# Mutating a nanobody against MIX23

The target is protein MIX23 from Neoptera, possibly a single domain of it: MIADMVKLKNNYENREAAIKRCITVSADRVRGLWEQREKNEDSNVLKALRKEQTKLRLLQAELNVEEVLRERTTKVYYERCRPFYKPPDLRV

The starting binder is a nanobody of 125 residues: QVQLVESGGGSVQAGGSLRLSCAASGSIRRLYAMGWFRQAPGKEREGVAALNILLGSGYYADSVKGRFTVSLDNAKNTVYLQMNSLKPEDTALYYCAALDPFVNNYLLEEAYDYWGQGTQVTVSA

The predicted pose of the binder on its target:
Amino acid sequence: MIADMVKLKNNYENREAAIKRCITVSADRVRGLWEQREKNEDSNVLKALRKEQTKLRLLQAELNVEEVLRERTTKVYYERCRPFYKPPDLRV
Amino acid sequence: QVQLVESGGGSVQAGGSLRLSCAASGSIRRLYAMGWFRQAPGKEREGVAALNILLGSGYYADSVKGRFTVSLDNAKNTVYLQMNSLKPEDTALYYCAALDPFVNNYLLEEAYDYWGQGTQVTVSA
């Protein structure tokens, strides 16, 4: 039971870290495209900016989903183990 | 390093509107997000609204959804908080804050690195 929770936590943390790295790269690309747009109003730059913004938005949505799944799974484990386990502070 | 200056606070009757401004030093596009926080007397500071600078997406606390709107004026390097249908419980010292690195909870004050000095909003019944 405890070993399963540690393994589960590690798997979620690895996926979250990978998503965060992709977000960092995408955010830097968006900043570069905004810089290009501020220098000129090329329609190709605007198209690239909207495309990269869509990618960044999807990556953030993926991270939000991952966080929700992690919280729900952890809650299920605590609820199953509560009689044999010291409860965490559930308010935070 | 970023310096933030709030303005636009004041007194208004319930049902009224105010627009807060947060001007940033340097290019606002180097920031990831800007947030608005408030602290009422005797209460802890709470997140009110935030704007992802790169995406233009707004995030709002449930208590202000539909009444408050965040926006960006890139030419003026300024983020606005438009507050409509104000209530006495909106009375607070309002702060703007900014962050450079990524965060996934835009209303959590611990995520923000740079803070303004605050501007008072008072809503009378």

The site is helical, with hydrophobic target residues such as Ile23, Ala27, Val30, Trp34 and Leu56 among polar ones such as Arg31, Glu38 and Gln60. All three CDRs of the starting binder reach it. Numbering runs sequentially along each chain, without an antibody scheme. Every structure and binding effect here is inferred by computation, and none is measured.

## Arg29 to His

With Arg29 changed to His, the binder is predicted to track the starting design closely. In CDR1, Arg29 lies against target Trp34 and forms a salt bridge with target Glu38, whereas the shorter His only grazes target Arg31. Those arginine contacts appear dispensable in this background, and the starting design remains the current lead.

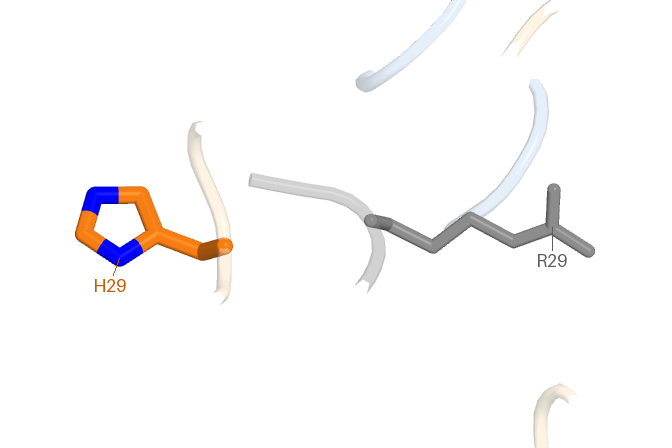
Arg29 to His, overlaid on the new pose, with the old side chain gray and the new one orange; target residues, blue in these close-ups, are too distant to appear here. These views use one predicted model apiece and draw its polar contacts as dashes; the discussion ignores those that don't recur across predictions.

## Leu54 to Tyr

Leu54 to Tyr seems, in the model, to hurt binding badly. This CDR2 leucine nestles among target Ala27, Val30, Arg31 and Leu56. The variant has no reliable pose, so we can only guess that the phenol fits poorly there.

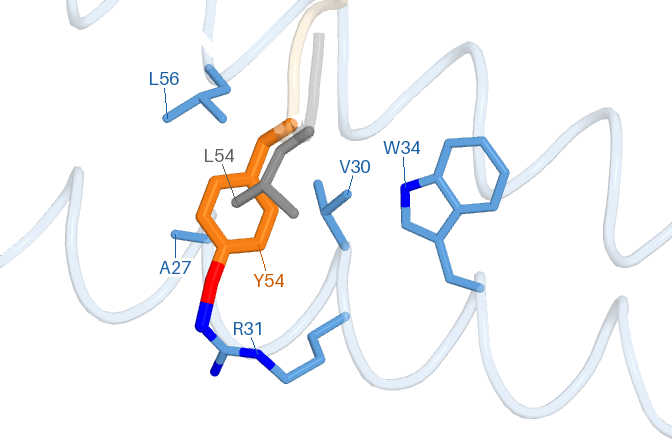
Leu54 to Tyr, with target Ala27, Val30, Arg31, Trp34 and Leu56.

## Arg29 to Gly

If you mutate Arg29 to Gly, predicted binding stays put. The contacts with target Trp34 and Glu38 vanish, while the backbones of binder Gly29 and Leu31 hydrogen-bond to target Arg31, perhaps compensating. The lead is unchanged.

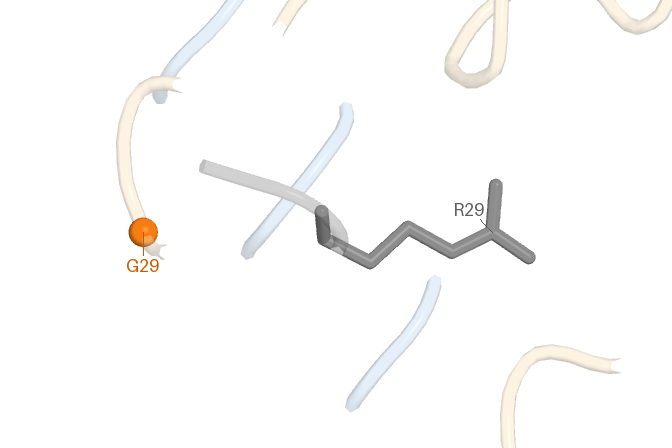
Arg29 to Gly, overlaid on the new pose, with no target residue in range.

## Pro101 to Arg

Against the current lead, Pro101 to Arg wins on predicted binding by a wide margin. Neither residue at this CDR3 position keeps a steady hold on the target, but the surrounding contacts shift. Binder Phe102 moves from target Leu63 to Leu56, binder Asn104 hydrogen-bonds to the target Leu63 backbone, and binder Leu54 trades its hydrogen bond to target Trp34 for packing. Removing proline's backbone constraint may let the loop settle better. Arg101 is carried forward.

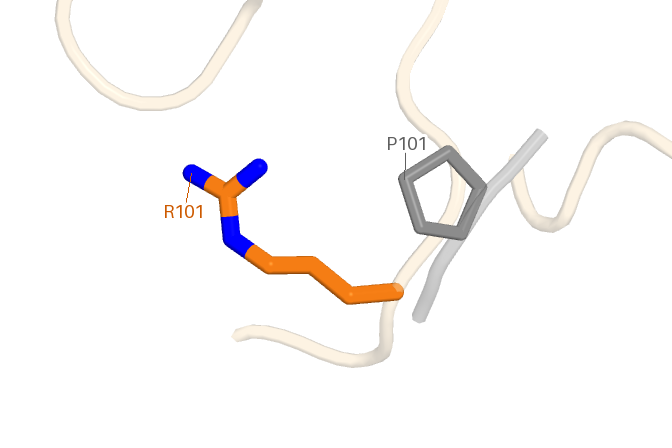
Pro101 to Arg, with no target residue near enough to draw.

## Arg29 to His

Made on the Arg101 lead, the Arg29 to His variant is predicted to bind less avidly. His keeps the backbone hydrogen bond to target Arg31 but gives up Trp34 and the Glu38 salt bridge, and binder Leu54 also leaves Trp34. A mutation that was neutral earlier now carries a cost, suggesting that this pose depends more on the arginine.

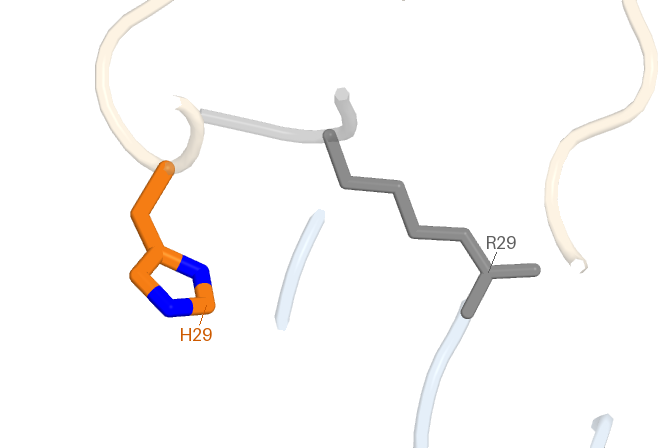
Arg29 to His, overlaid on the new pose, without nearby target residues.

## Phe102 to Tyr

With Phe102 changed to Tyr, the binder is expected to underperform the current lead. The CDR3 phenylalanine rests on target Ile23, Leu56 and Gln60. Tyr swaps Leu56 for Leu63 and hydrogen-bonds to target Asn64, but binder Val103 and Asn104 lose their bonds to target Gln60 and Leu63. Satisfying the hydroxyl may pull the loop out of place.

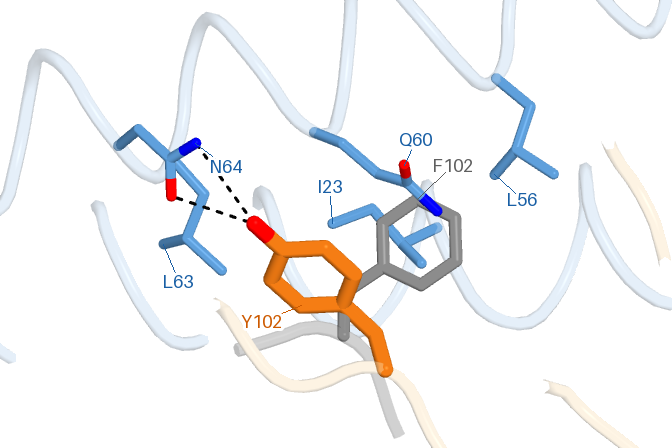
Phe102 to Tyr, with target Ile23, Leu56, Gln60, Leu63 and Asn64.

## Phe102 to Leu

Phe102 to Leu looks very damaging to predicted binding. Leu still touches target Leu56 and Gln60 but misses Ile23, and the same two CDR3 hydrogen bonds disappear. Hydrophobicity alone seems insufficient without the ring's reach.

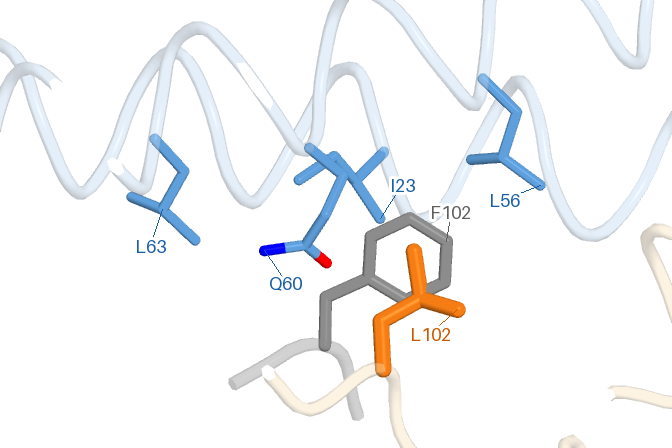
Phe102 to Leu, with target Ile23, Leu56, Gln60 and Leu63.

## Phe102 to Asp

Mutate Phe102 to Asp and computed binding goes down. Asp hydrogen-bonds to target Gln60 but abandons Ile23 and Leu56, as one would expect of a short, charged group beside greasy ones. The contacts do not clearly explain why it fares better than Leu.

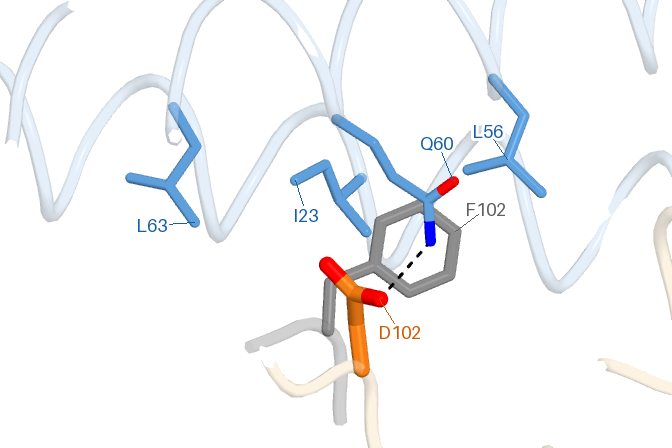
Phe102 to Asp, with target Ile23, Leu56, Gln60 and Leu63.

## Asn52 to Phe

Against the current lead, Asn52 to Phe loses on modelled binding. In CDR2, Asn52 only brushes target Gln60, while Phe presses on both Gln60 and Leu56. Meanwhile binder Phe102 loses target Leu56, and binder Val103 its bond to Gln60. The new ring may be competing for surface that CDR3 already uses.

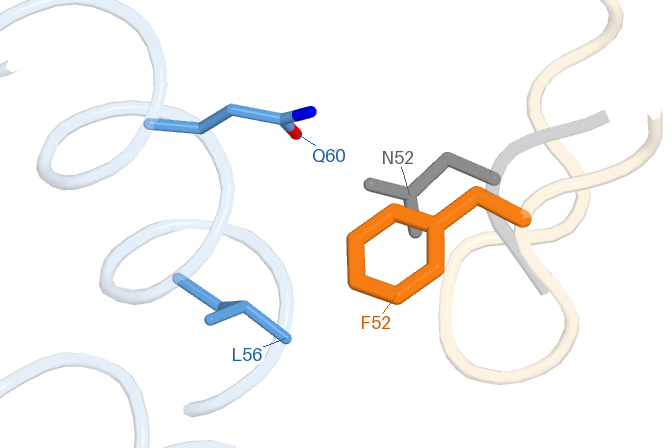
Asn52 to Phe, with target Leu56 and Gln60.

## Val103 to His

The Val103 to His variant is predicted to bind less well than the current lead. Val103 hydrogen-bonds through its backbone to target Gln60; His makes no lasting contact, and neighboring Phe102 slips from target Leu56 to Leu63. Valine's branched side chain may help set the shape of CDR3.

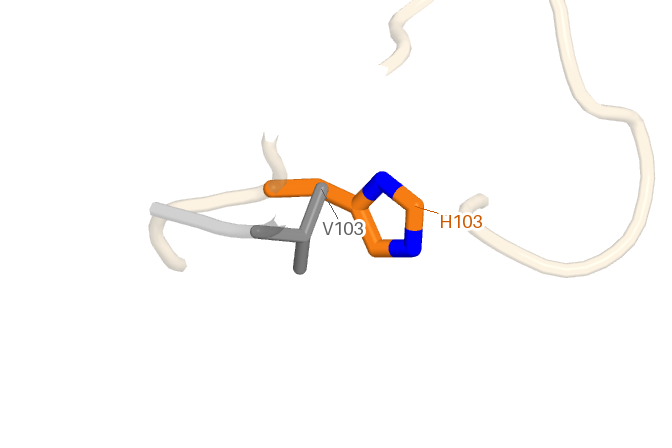
Val103 to His, with no target residue close enough to show.

## Leu54 to Phe

With Leu54 changed to Phe, the binder should outbind the current lead, according to the model. Here Leu touches target Ala27 and Trp34. Phe keeps both, along with the backbone bond to target Gln53, and adds target Val30, Arg31 and Leu56, apparently filling the hollow more completely. Tyr's earlier failure may therefore reflect its hydroxyl, though that test preceded Arg101. Phe54 joins the lead.

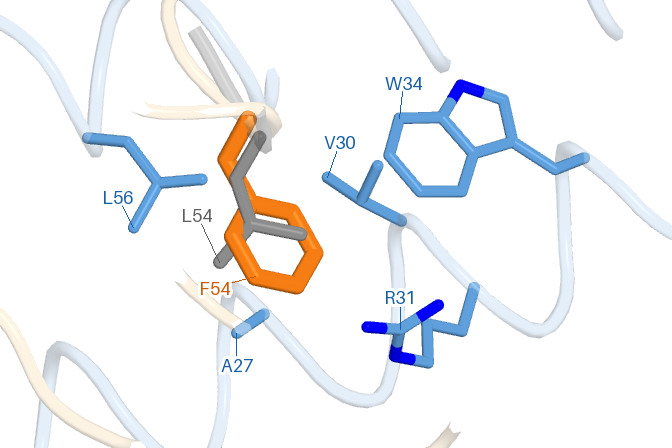
Leu54 to Phe, with target Ala27, Val30, Arg31, Trp34 and Leu56.

## Phe102 to Tyr

On the Phe54 lead, Phe102 to Tyr appears to weaken computed binding sharply. Phe102 still sits on target Ile23, Leu56 and Gln60, but Tyr yields no trustworthy pose to compare. The hydroxyl is disfavored in both backgrounds.

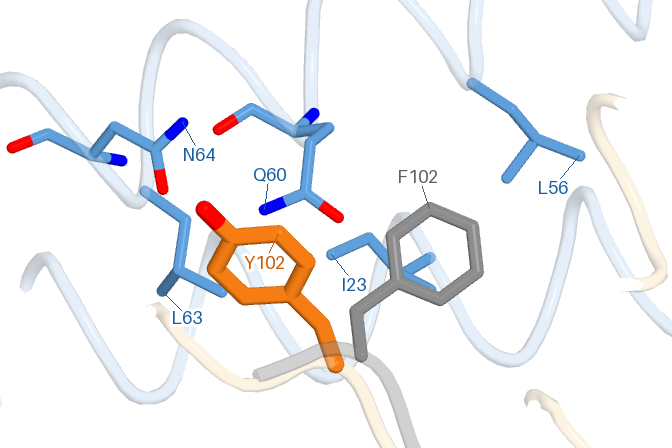
Phe102 to Tyr, laid onto the earlier design's pose, with target Ile23, Leu56, Gln60, Leu63 and Asn64.

## Gly56 to Glu

If you change binder Gly56 to Glu, predicted binding hardly moves. This CDR2 glycine has no stable target contact, and Glu merely skims target Gln53. The position probably has room at the interface's edge; the lead keeps Gly.

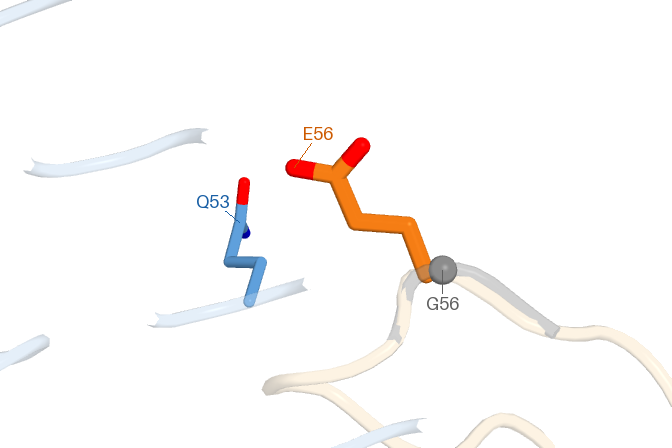
Binder Gly56 to Glu, with target Gln53.

## Phe54 to Asp

Against the current lead, Phe54 to Asp is expected to lose heavily on binding. No dependable pose emerges. Presumably a small carboxylate cannot replace the ring's packing and is costly to bury among target Ala27, Val30, Trp34 and Leu56, even with target Arg31 nearby.

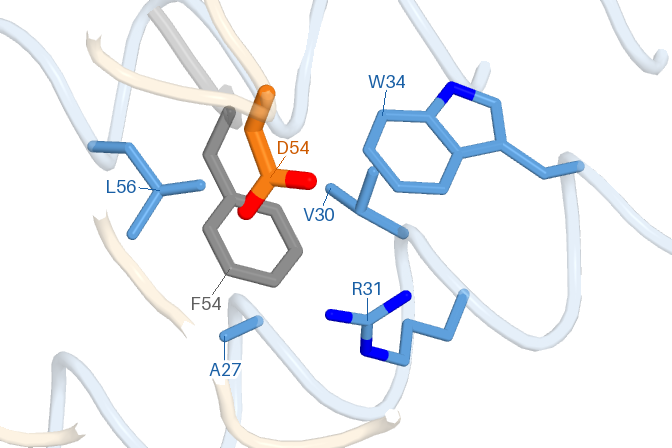
Phe54 to Asp, laid onto the earlier design's pose, with target Ala27, Val30, Arg31, Trp34 and Leu56.

## Leu31 to Trp

The binder Leu31 to Trp variant is predicted to bind more avidly than the current lead. Leu31 has a backbone hydrogen bond to target Arg31, which Trp only grazes, so direct contact does not explain the gain. However, binder Arg30 now bonds to target Arg31, and binder Arg29 regains target Trp34 and switches its salt bridge from Glu35 to Glu38. The indole may act by positioning CDR1. Trp31 is carried forward.

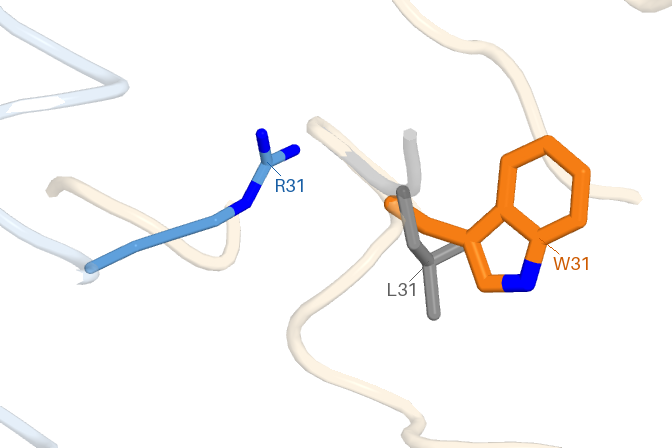
Binder Leu31 to Trp, with target Arg31.

## Asn104 to Thr

With Asn104 changed to Thr, the binder is expected to match the current lead. In CDR3, Asn104 hydrogen-bonds to target Asn64 and the Leu63 backbone and rests against Glu67. Thr loses those bonds but packs against Leu63 and Glu67, seemingly an even trade. Asn stays.

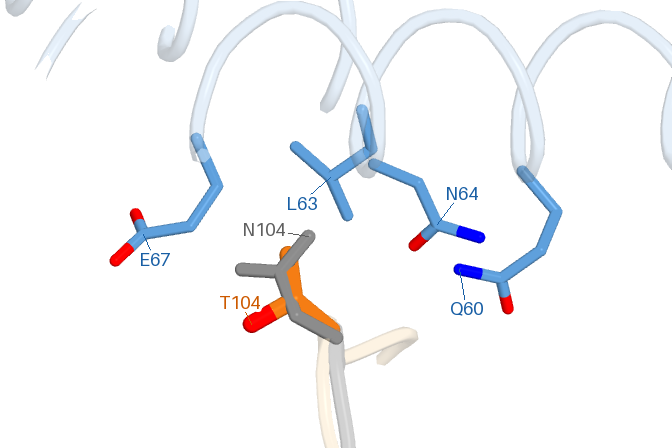
Asn104 to Thr, with target Gln60, Leu63, Asn64 and Glu67.

## Tyr32 to Glu

Tyr32 to Glu seems to hurt modelled binding severely. This CDR1 ring covers target Ala27, and the variant has no credible pose. A flexible, charged side chain is probably a poor cover for that nonpolar spot.

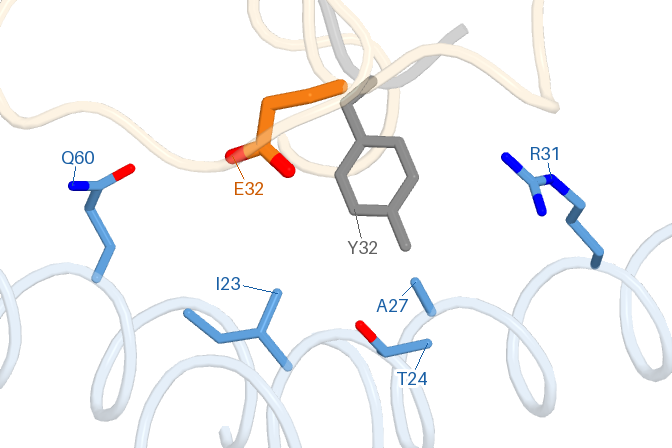
Tyr32 to Glu, laid onto the earlier design's pose, with target Ile23, Thr24, Ala27, Arg31 and Gln60.

## Tyr32 to Gln

Mutate Tyr32 to Gln and predicted binding falls steeply, again without a reliable pose. Since Gln is neutral, charge alone cannot account for both results. The likelier cause is losing the ring, which lies on target Ala27 and may also brace the binder's loops.

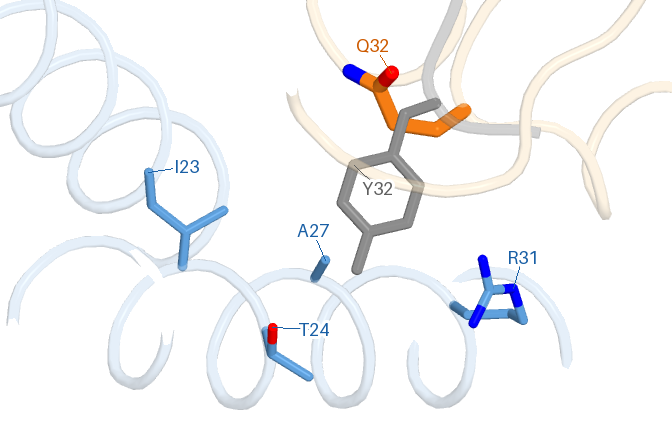
Tyr32 to Gln, with target Ile23, Thr24, Ala27 and Arg31.

## Arg29 to Ile

Against the current lead, Arg29 to Ile loses on computed binding by a large margin. Ile keeps the backbone bond to target Arg31 and packs against Arg31 and Trp34, but cannot form the salt bridge with Glu38. That charge pair may matter in this pose, although it was expendable in the starting design.

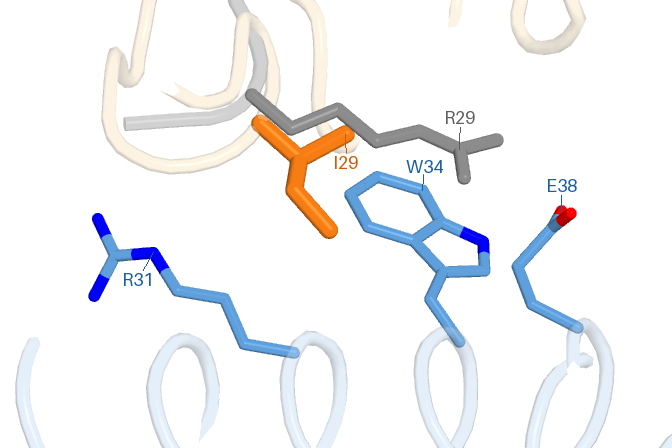
Arg29 to Ile, with target Arg31, Trp34 and Glu38.

## What the target wants from a binder

The best design combines Pro101 to Arg, Leu54 to Phe and Leu31 to Trp. It has a confidently modelled interface and is predicted to bind far better than the start.

Its sequence is: QVQLVESGGGSVQAGGSLRLSCAASGSIRRWYAMGWFRQAPGKEREGVAALNIFLGSGYYADSVKGRFTVSLDNAKNTVYLQMNSLKPEDTALYYCAALDRFVNNYLLEEAYDYWGQGTQVTVSA

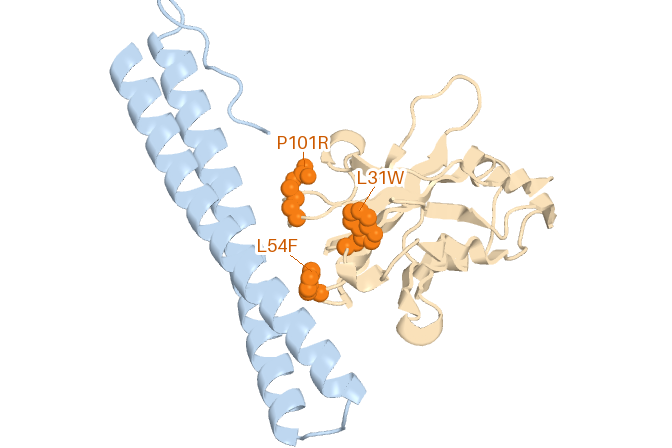
The final complex, with the target pale blue, the binder pale orange and the side chains that differ from the start as orange spheres.

The predictions favor three aromatic rings on the binder: Phe54 in the hollow around target Ala27, Val30, Trp34 and Leu56; Phe102 across target Ile23, Leu56 and Gln60; and Tyr32 over target Ala27. Around them, binder Arg29 pairs with target Glu38, Leu55 lies against target Leu56 and Arg57, and the Val103 backbone and Tyr106 hydrogen-bond to target Gln60. Binder Arg101 and Trp31 are also favored despite little direct contact, probably because they shape their loops. Binder positions 56 and 104 accept Glu and Thr, respectively.

The predictions argue against a hydroxyl on either phenylalanine, smaller or polar replacements for the three rings, Phe at binder position 52 and His at 103. They also favor keeping Arg29 once Arg101 is present, so a mutation that looks harmless on one lead needs rechecking on the next.